# Mutations in a minibinder against RecX

The target is the regulatory protein RecX from Aquirufa.

Target sequence: MKSEVLQKLARYCAYQERCKWEIQVKMDSFLVLPEDQQAYLDWLEDNNYLNQERFARLFVRSKFNQKSWGRNKIKFELKRLQVSDALVQTALSELRELPYESTLESMLNEKFKHLKDLNDWAKKQKCYQYAMRKGFEPDLISLYIQQLN

Starting binder sequence: RILKYGKFTLDVDNSSLDEIFTFVRKNMAELFKFRREVKDNAKKADAPAKMKEYRRLKAEFIQYVEDNLGELLPEGYADALRADDKGNDDDN

Computed backbone of the complex, before any changes:
Amino acid sequence: MKSEVLQKLARYCAYQERCKWEIQVKMDSFLVLPEDQQAYLDWLEDNNYLNQERFARLFVRSKFNQKSWGRNKIKFELKRLQVSDALVQTALSELRELPYESTLESMLNEKFKHLKDLNDWAKKQKCYQYAMRKGFEPDLISLYIQQLN
Amino acid sequence: RILKYGKFTLDVDNSSLDEIFTFVRKNMAELFKFRREVKDNAKKADAPAKMKEYRRLKAEFIQYVEDNLGELLPEGYADALRADDKGNDDDN
């Protein structure tokens, strides 16, 4: 392993939490051969620059706070980032400390309020589809849909 | 559906996520090799034009990835590819 590459990768990780594929793209840009890349990943993990649990926990909080993603969408995207099922479940526990249900309720109220030229049934159907696309659970969406005026 | 770009092909319908990542990374590796060649020949008169060509080719490929693989790749993947040189200007 080349010390210059390690220092660049460590700076890259220190700037922001990174997932494995981001580090792979960065190593490719330094022309690190595929067979040499695992050693850099191992070094970054051993020195606590790279931590998939830390990344996943931040991902959960960030996507909920910034994009109002529900549990199903966050879980789907973490799996696409090749985070293990065990780490996904661990990271999803971050939602316990966040206003998950009230965010869904507020989101549904705002969507309903801004729909025009539709009867209440059509508005509720649009709200349901919107919350489903955000990845909220169907039973939970249905509960708050029933409360819309 | 069969994607062909540069030297590489991808059968999207019969590919794992790893194979899709590999297709994208192999094409990016060719662009990085081209960038390295331009930098190794930075004193030649056509180096600025070739660096501009590298940036155009990179942008074209990343747009191709978004258009053809965007639904299959993680959110922000294309942005990460665009930003791989940013904040770490490689003045070798």
């Amino acid at each position: 392993m080349k010390s210059e590459v390690l220092q660049k990768l460590a700076r890259y990780c220190a700037y922001q939490e990174r997932c494995k594929w981001e580090i792979q793209v960065k190593m490719d840009s330094f022309l690190v051969l595929p067979e040499d890349q695992q050693a850099y990943l191992d070094w970054l993990e051993d020195n606590n620059y790279l931590n998939q649990e830390r990344f996943a926990r931040l991902f959960v909080r960030s996507k909920f706070n910034q994009k109002s993603w529900g549990r199903n969408k966050i879980k789907f995207e973490l799996k696409r980032l090749q985070v293990s099922d065990a780490l996904v479940q661990t990271a999803l526990s971050e939602l316990r400390e966040l206003p998950y249900e009230s965010t869904l309720e507020s989101m549904l109220n705002e969507k309903f309020k801004h729909l025009k030229d539709l009867n209440d049934w059509a508005k509720k159907q649009k709200c349901y589809q919107y919350a489903m696309r955000k990845g909220f659970e169907p039973d939970l969406i249905s509960l708050y849909i029933q409360q819309l005026n | 559906r069969i994607l062909k770009y540069g030297k590489f092909t991808l059968d999207v319908d019969n590919s794992s996520l790893d194979e899709i990542f590999t297709f994208v990374r192999k094409n990016m590796a060719e662009l990085f090799k081209f960038r390295r060649e331009v930098k190794d020949n930075a004193k030649k008169a056509d180096a600025p034009a070739k660096m501009k060509e590298y940036r155009r080719l990179k942008a074209e490929f990343i747009q191709y990835v978004e258009d053809n693989l965007g639904e299959l790749l993680p959110e922000g993947y294309a942005d990460a590819l665009r930003a791989d040189d940013k904040g770490n200007d490689d003045d070798n």

All structures and binding outcomes described here are computed predictions, and none has been measured.

## Step 1: Asp84 to Ala

Mutating Asp84 to Ala in binder helix 3 is predicted to strengthen binding greatly. Asp84 makes a backbone hydrogen bond to target Lys26; Ala84 keeps it and adds another to target Ser29. Binder Lys86 and Asn88 also gain hydrogen bonds to target Lys26, and the backbone of binder Glu75 gains one to target Glu77, while binder Arg35 loses its bond to the target Ser29 backbone. A small, uncharged side chain probably lets this stretch of the binder settle closer to the target helix. The variant becomes the parent sequence, on which further mutations are made and against which they are compared.

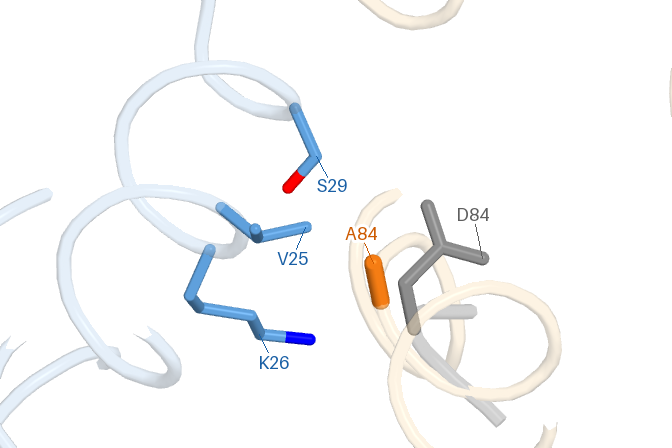
Binder Asp84 (gray) to Ala (orange), with target Val25, Lys26 and Ser29 in blue. These views use one predicted model apiece and draw its polar contacts as dashes; the text counts only contacts that most of the models share.

## Step 2: Asp91 to Glu

Asp91 to Glu, in the loop at the binder's C-terminus, is predicted to be neutral. Asp91 forms a salt bridge with target Lys8 but also lies near the like charge of target Glu4. Glu91 has no lasting contact with the target, so an attraction and a repulsion may be lost together. The parent sequence is unchanged.

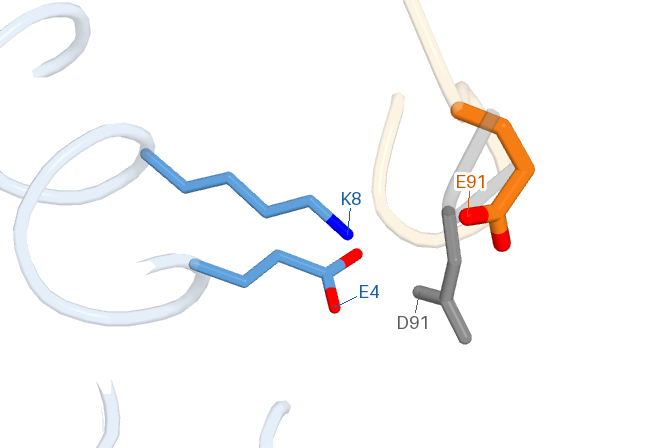
Binder Asp91 to Glu, with target Glu4 and Lys8.

## Step 3: Ala83 to Asp

In binder helix 3, Ala83 to Asp leaves predicted binding about the same. Both residues only graze target Lys26, which suggests that position 83 is peripheral enough to accept a charge. Ala83 is retained.

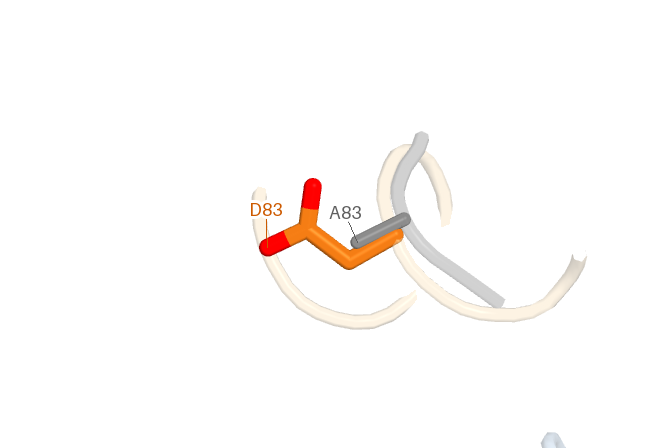
Binder Ala83 to Asp, with no target residue near enough to be drawn.

## Step 4: Phe32 to Ile

Phe32 to Ile in binder helix 1 is computed to be highly unfavorable. Phe32 rests against target Asp28 and Ser29, whereas the Ile variant cannot be placed reliably on the target. A flat aromatic ring may cover this helical surface in a way that a shorter, branched side chain cannot, even though both are hydrophobic. The parent sequence keeps Phe32.

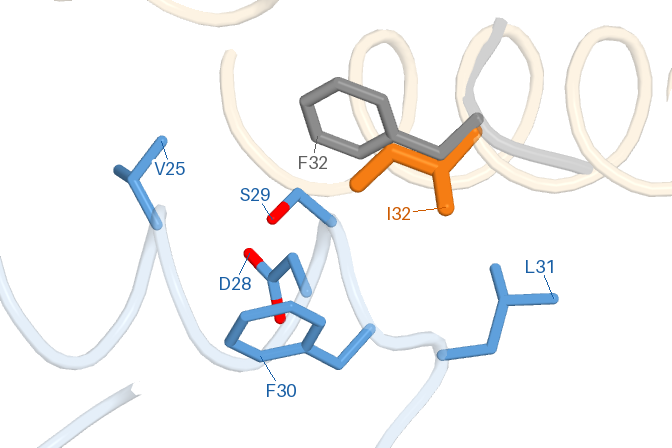
Binder Phe32 to Ile, superposed on the parent pose, with target Val25, Asp28, Ser29, Phe30 and Leu31.

## Step 5: Arg25 to Glu

The charge reversal Arg25 to Glu in binder helix 1 is predicted to be neutral. Arg25 lies against target Gln24, forms a salt bridge with target Asp28 and hydrogen bonds to target Gln37. The variant docks differently, with Glu25 making a hydrogen bond to target Gln129 and a salt bridge with target Arg133. The result therefore does not show that an acid is tolerated beside target Asp28. The mutation is not carried forward.

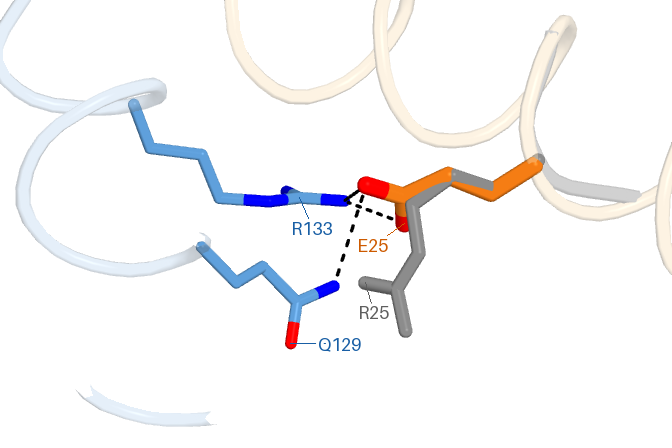
Binder Arg25 to Glu, with the parent binder superposed on the variant's pose beside target Gln129 and Arg133.

## Step 6: Ala84 to Trp

Ala84 to Trp in binder helix 3 is predicted to be strongly deleterious. Ala84 makes backbone hydrogen bonds to target Lys26 and Ser29, but with Trp no dependable bound arrangement emerges. The indole probably cannot fit where the backbone comes so near the target. Since Ala outperforms both Asp and Trp, the site appears to suit a small side chain, and Ala84 stays.

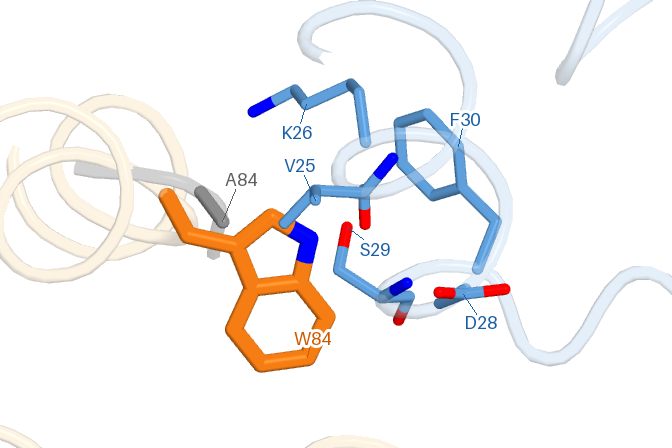
Binder Ala84 to Trp, superposed on the parent pose, with target Val25, Lys26, Asp28, Ser29 and Phe30.

## Step 7: Phe32 to Lys

Changing Phe32 to Lys in binder helix 1 is predicted to weaken binding severely. In place of the ring's packing against target Asp28 and Ser29, the variant gives only an uncertain pose. Lys could in principle pair with that aspartate, but a flexible, charged chain seems no better a substitute for the ring than Ile. Phe32 is again retained.

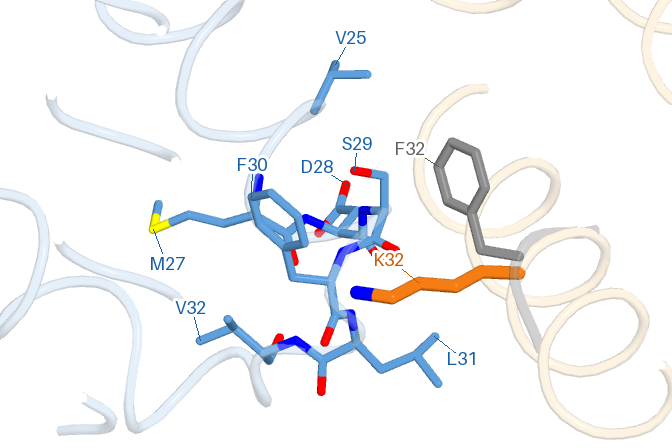
Binder Phe32 to Lys, superposed on the parent pose, with nearby target residues including Val25, Asp28, Ser29 and Leu31.

## Step 8: Ala29 to Val

Ala29 to Val, also in binder helix 1, is computed to be favorable. Ala29 makes no persistent contact, whereas Val29 reaches target Asp28 and packs against it. Binder Lys33 also comes to rest on target Leu31, and binder Ala84 on target Val25. The two added methyl groups plausibly fill a gap one helical turn from binder Phe32. This variant becomes the parent sequence.

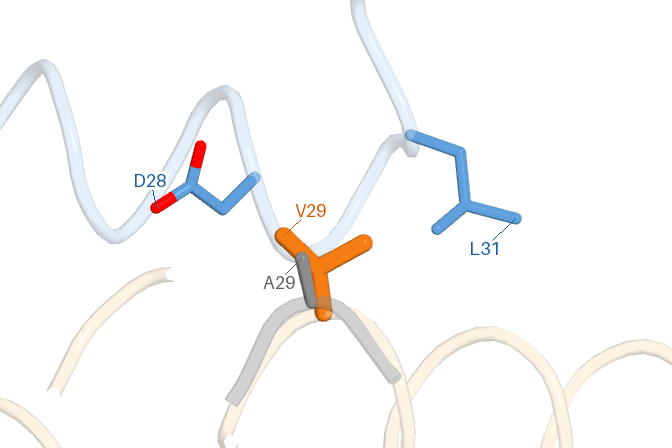
Binder Ala29 to Val, with target Asp28 and Leu31.

## Step 9: Glu71 to Arg

Predicted binding is essentially unaffected by Glu71 to Arg in binder helix 2. Either residue hydrogen bonds to target Arg80 through its backbone, which may explain why the side chain's charge matters little. The parent sequence keeps Glu71.

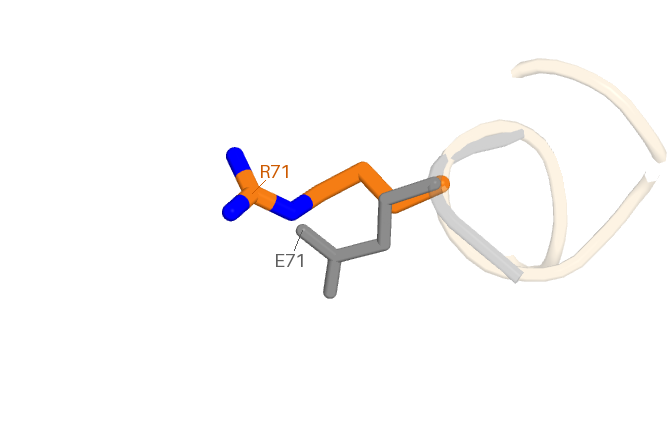
Binder Glu71 to Arg, with no target residue near enough to be drawn.

## Step 10: Arg25 to Ser

Arg25 to Ser in binder helix 1 is predicted to weaken binding. The short Ser keeps none of the contacts that Arg makes with target Gln24, Asp28 and Gln37. The pose shifts, and binder Ala84 no longer packs against target Val25. Unlike Glu at this position, Ser finds no alternative partners, so the loss probably goes uncompensated. Arg25 is retained.

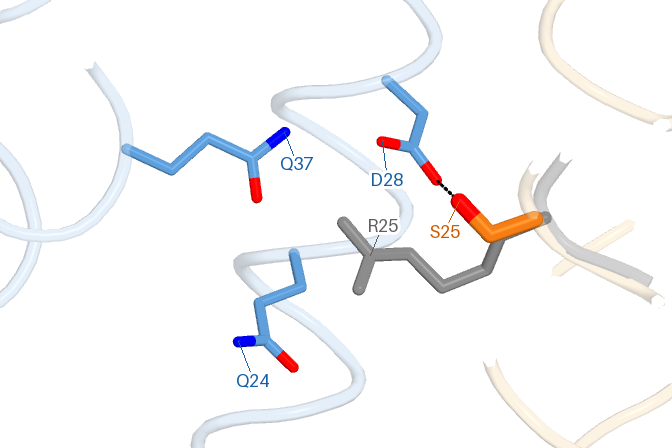
Binder Arg25 to Ser, with target Gln24, Asp28 and Gln37.

## Step 11: Ala80 to Gly

Ala80 to Gly in binder helix 3 is computed to be neutral. The Ala methyl group sits against target Trp21, which Gly only skims, while binder Phe21 picks up contact with target Gln82. The methyl contact may be worth little, or its loss may be offset. The mutation is not kept.

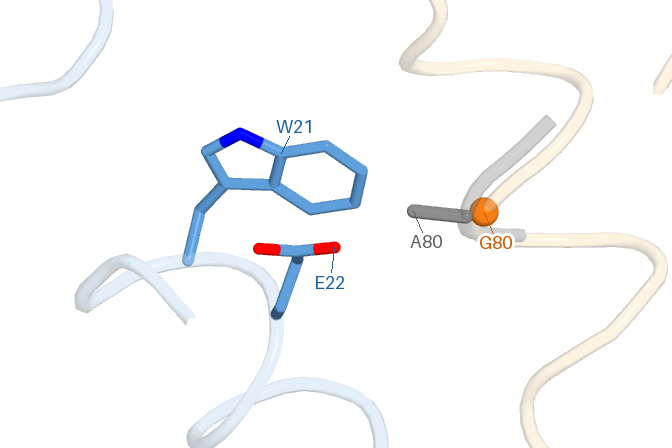
Binder Ala80 to Gly, with target Trp21 and Glu22.

## Step 12: Arg36 to Gln

Mutating Arg36 to Gln in binder helix 1 makes little difference to predicted binding. Both side chains lie against target Leu31, suggesting that this contact relies on their methylene groups more than on charge. Binder Lys33 loses contact with target Leu31, and binder Phe21 gains contact with target Gln82. Arg36 stays.

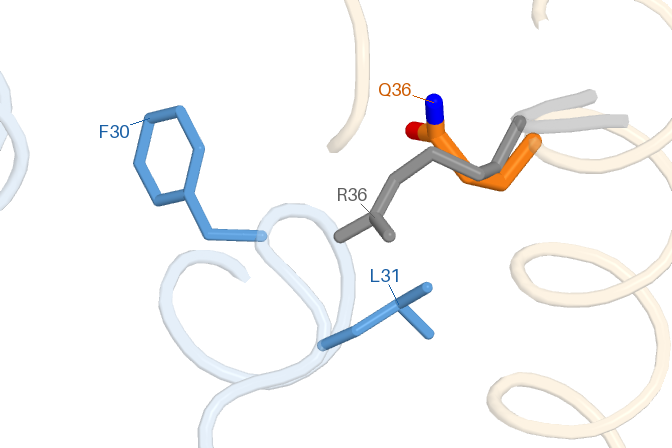
Binder Arg36 to Gln, with target Phe30 and Leu31.

## Step 13: Asp90 to Trp

In the binder's C-terminal loop, Asp90 to Trp is predicted to be neutral. Asp90 only brushes target Lys8, and Trp90 finds no stable partner, although binder Phe21 again meets target Gln82. A large hydrophobic group apparently adds nothing without a surface to cover. The parent sequence is unchanged.

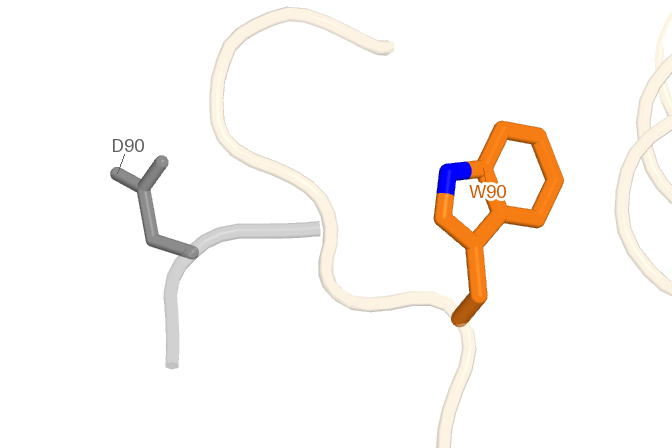
Binder Asp90 to Trp, with the parent binder superposed on the variant's pose and no target residue near enough to be drawn.

## Step 14: Glu71 to Trp

Glu71 to Trp in binder helix 2 is computed to be neither favorable nor unfavorable. Trp71 loses the backbone hydrogen bond to target Arg80 and makes only glancing contact, but neighboring binder Gly70 forms such a bond instead. Binder Phe21 also gains contact with target Gln82. The backbone here seems able to engage the target arginine with very different side chains at position 71. Glu71 is retained.

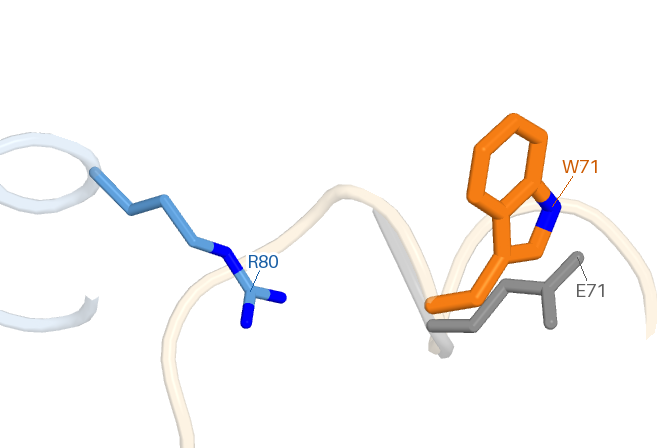
Binder Glu71 to Trp, with target Arg80.

## Step 15: Leu17 to Asp

No appreciable change in binding is predicted for Leu17 to Asp in binder helix 1. Leu17 leans on target Arg80, while Asp17 forms no lasting contact despite its complementary charge. The Leu contact therefore appears dispensable, though the parent sequence keeps it.

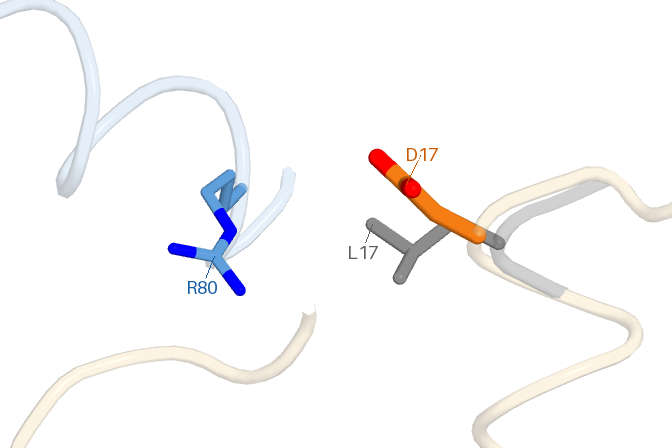
Binder Leu17 to Asp, with target Arg80.

## Step 16: Leu73 to Asp

Leu73 to Asp, in the loop between binder helices 2 and 3, is predicted to be highly deleterious. Leu73 makes a backbone hydrogen bond to target Arg80. Asp73 instead packs against that arginine and forms a salt bridge with it, but also sits near the negative charge of target Glu77. Binder Glu71 loses its backbone bond to target Arg80, and binder Pro74 and Leu81 lose their packing against target Leu81 and Val25, respectively. Repulsion and the disturbance of surrounding contacts probably outweigh the new ion pair. Leu73 stays.

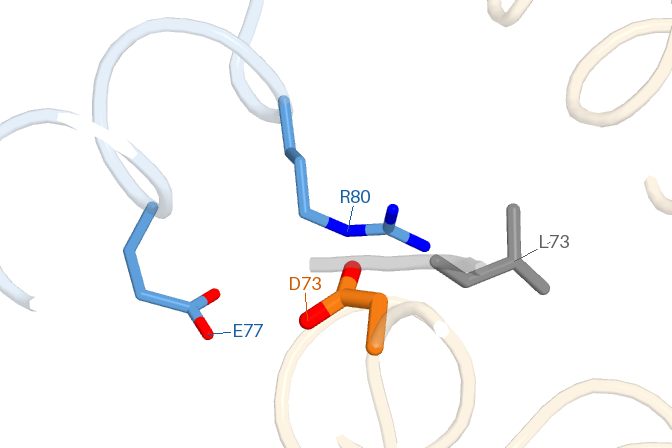
Binder Leu73 to Asp, with target Glu77 and Arg80.

## Step 17: Ala80 to Val

Ala80 to Val in binder helix 3 is predicted to be beneficial. Val80 preserves the packing against target Trp21 and extends it to target Glu22. Binder Ala84 loses contact with target Val25, and binder Phe21 gains contact with target Gln82. That gain also occurs in several neutral variants, so the broader packing of Val is the likelier cause. As Gly and Ala perform alike, the benefit seems to require more reach than a single methyl group offers. The variant becomes the parent sequence.

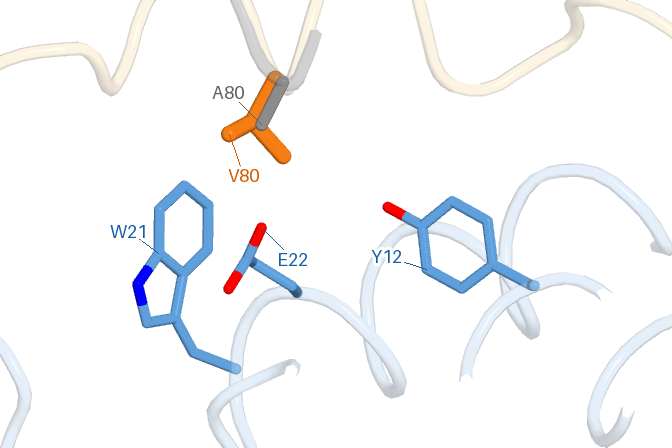
Binder Ala80 to Val, with target Tyr12, Trp21 and Glu22.

## Ala29 to Val, Ala80 to Val and Asp84 to Ala together

The best design in the series carries these three mutations. It is predicted to bind far more strongly than the starting binder, and its interface is modelled with confidence.

Final binder sequence: RILKYGKFTLDVDNSSLDEIFTFVRKNMVELFKFRREVKDNAKKADAPAKMKEYRRLKAEFIQYVEDNLGELLPEGYADVLRAADKGNDDDN

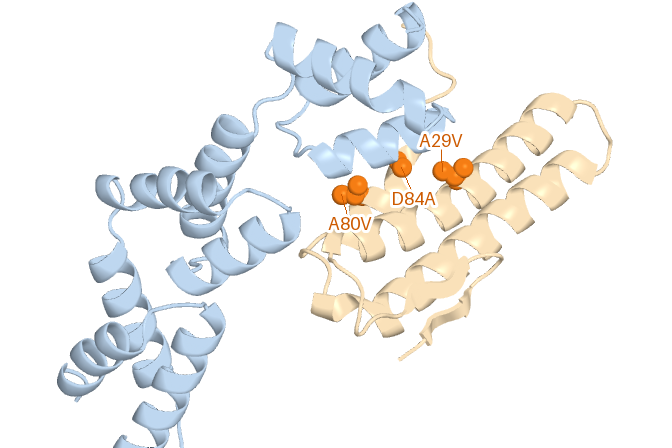
The final complex, with the target in pale blue, the binder in pale orange and the side chains that differ from the start as orange spheres.

## What the predictions favor against RecX

The predictions favor close packing of binder helices 1 and 3 along the target surface from Trp21 to Leu31. In helix 1, they favor aromatic Phe32 over target Asp28 and Ser29, with a compact hydrophobic residue such as Val beside it at position 29. In this pose, binder Arg25 supplies the length and charge to reach target Asp28 and Gln37. In helix 3, they favor Val80 against target Trp21 and Glu22, and a small, uncharged Ala84 whose backbone can approach target Lys26 and Ser29.

The binder loop between helices 2 and 3 holds a second patch, where Leu73 is preferred to Asp and bonds through its backbone to target Arg80. In the final model, binder Pro74 packs against target Trp21, Arg80 and Leu81, and binder Glu75 pairs with target Lys67. Binder Tyr77 and Leu81 cover target Trp21 and Val25. These last four binder positions are not varied, so their preferences remain untested.

The changes to avoid are Ile or Lys at binder position 32, bulk or negative charge at 84, Ser at 25, and an acid at 73, even though it forms a salt bridge. The substitutions tried at binder positions 17, 36, 71, 83, 90 and 91 have little predicted effect on binding. Overall, the predictions favor modest, nonpolar adjustments in side-chain size where the binder helices meet the target.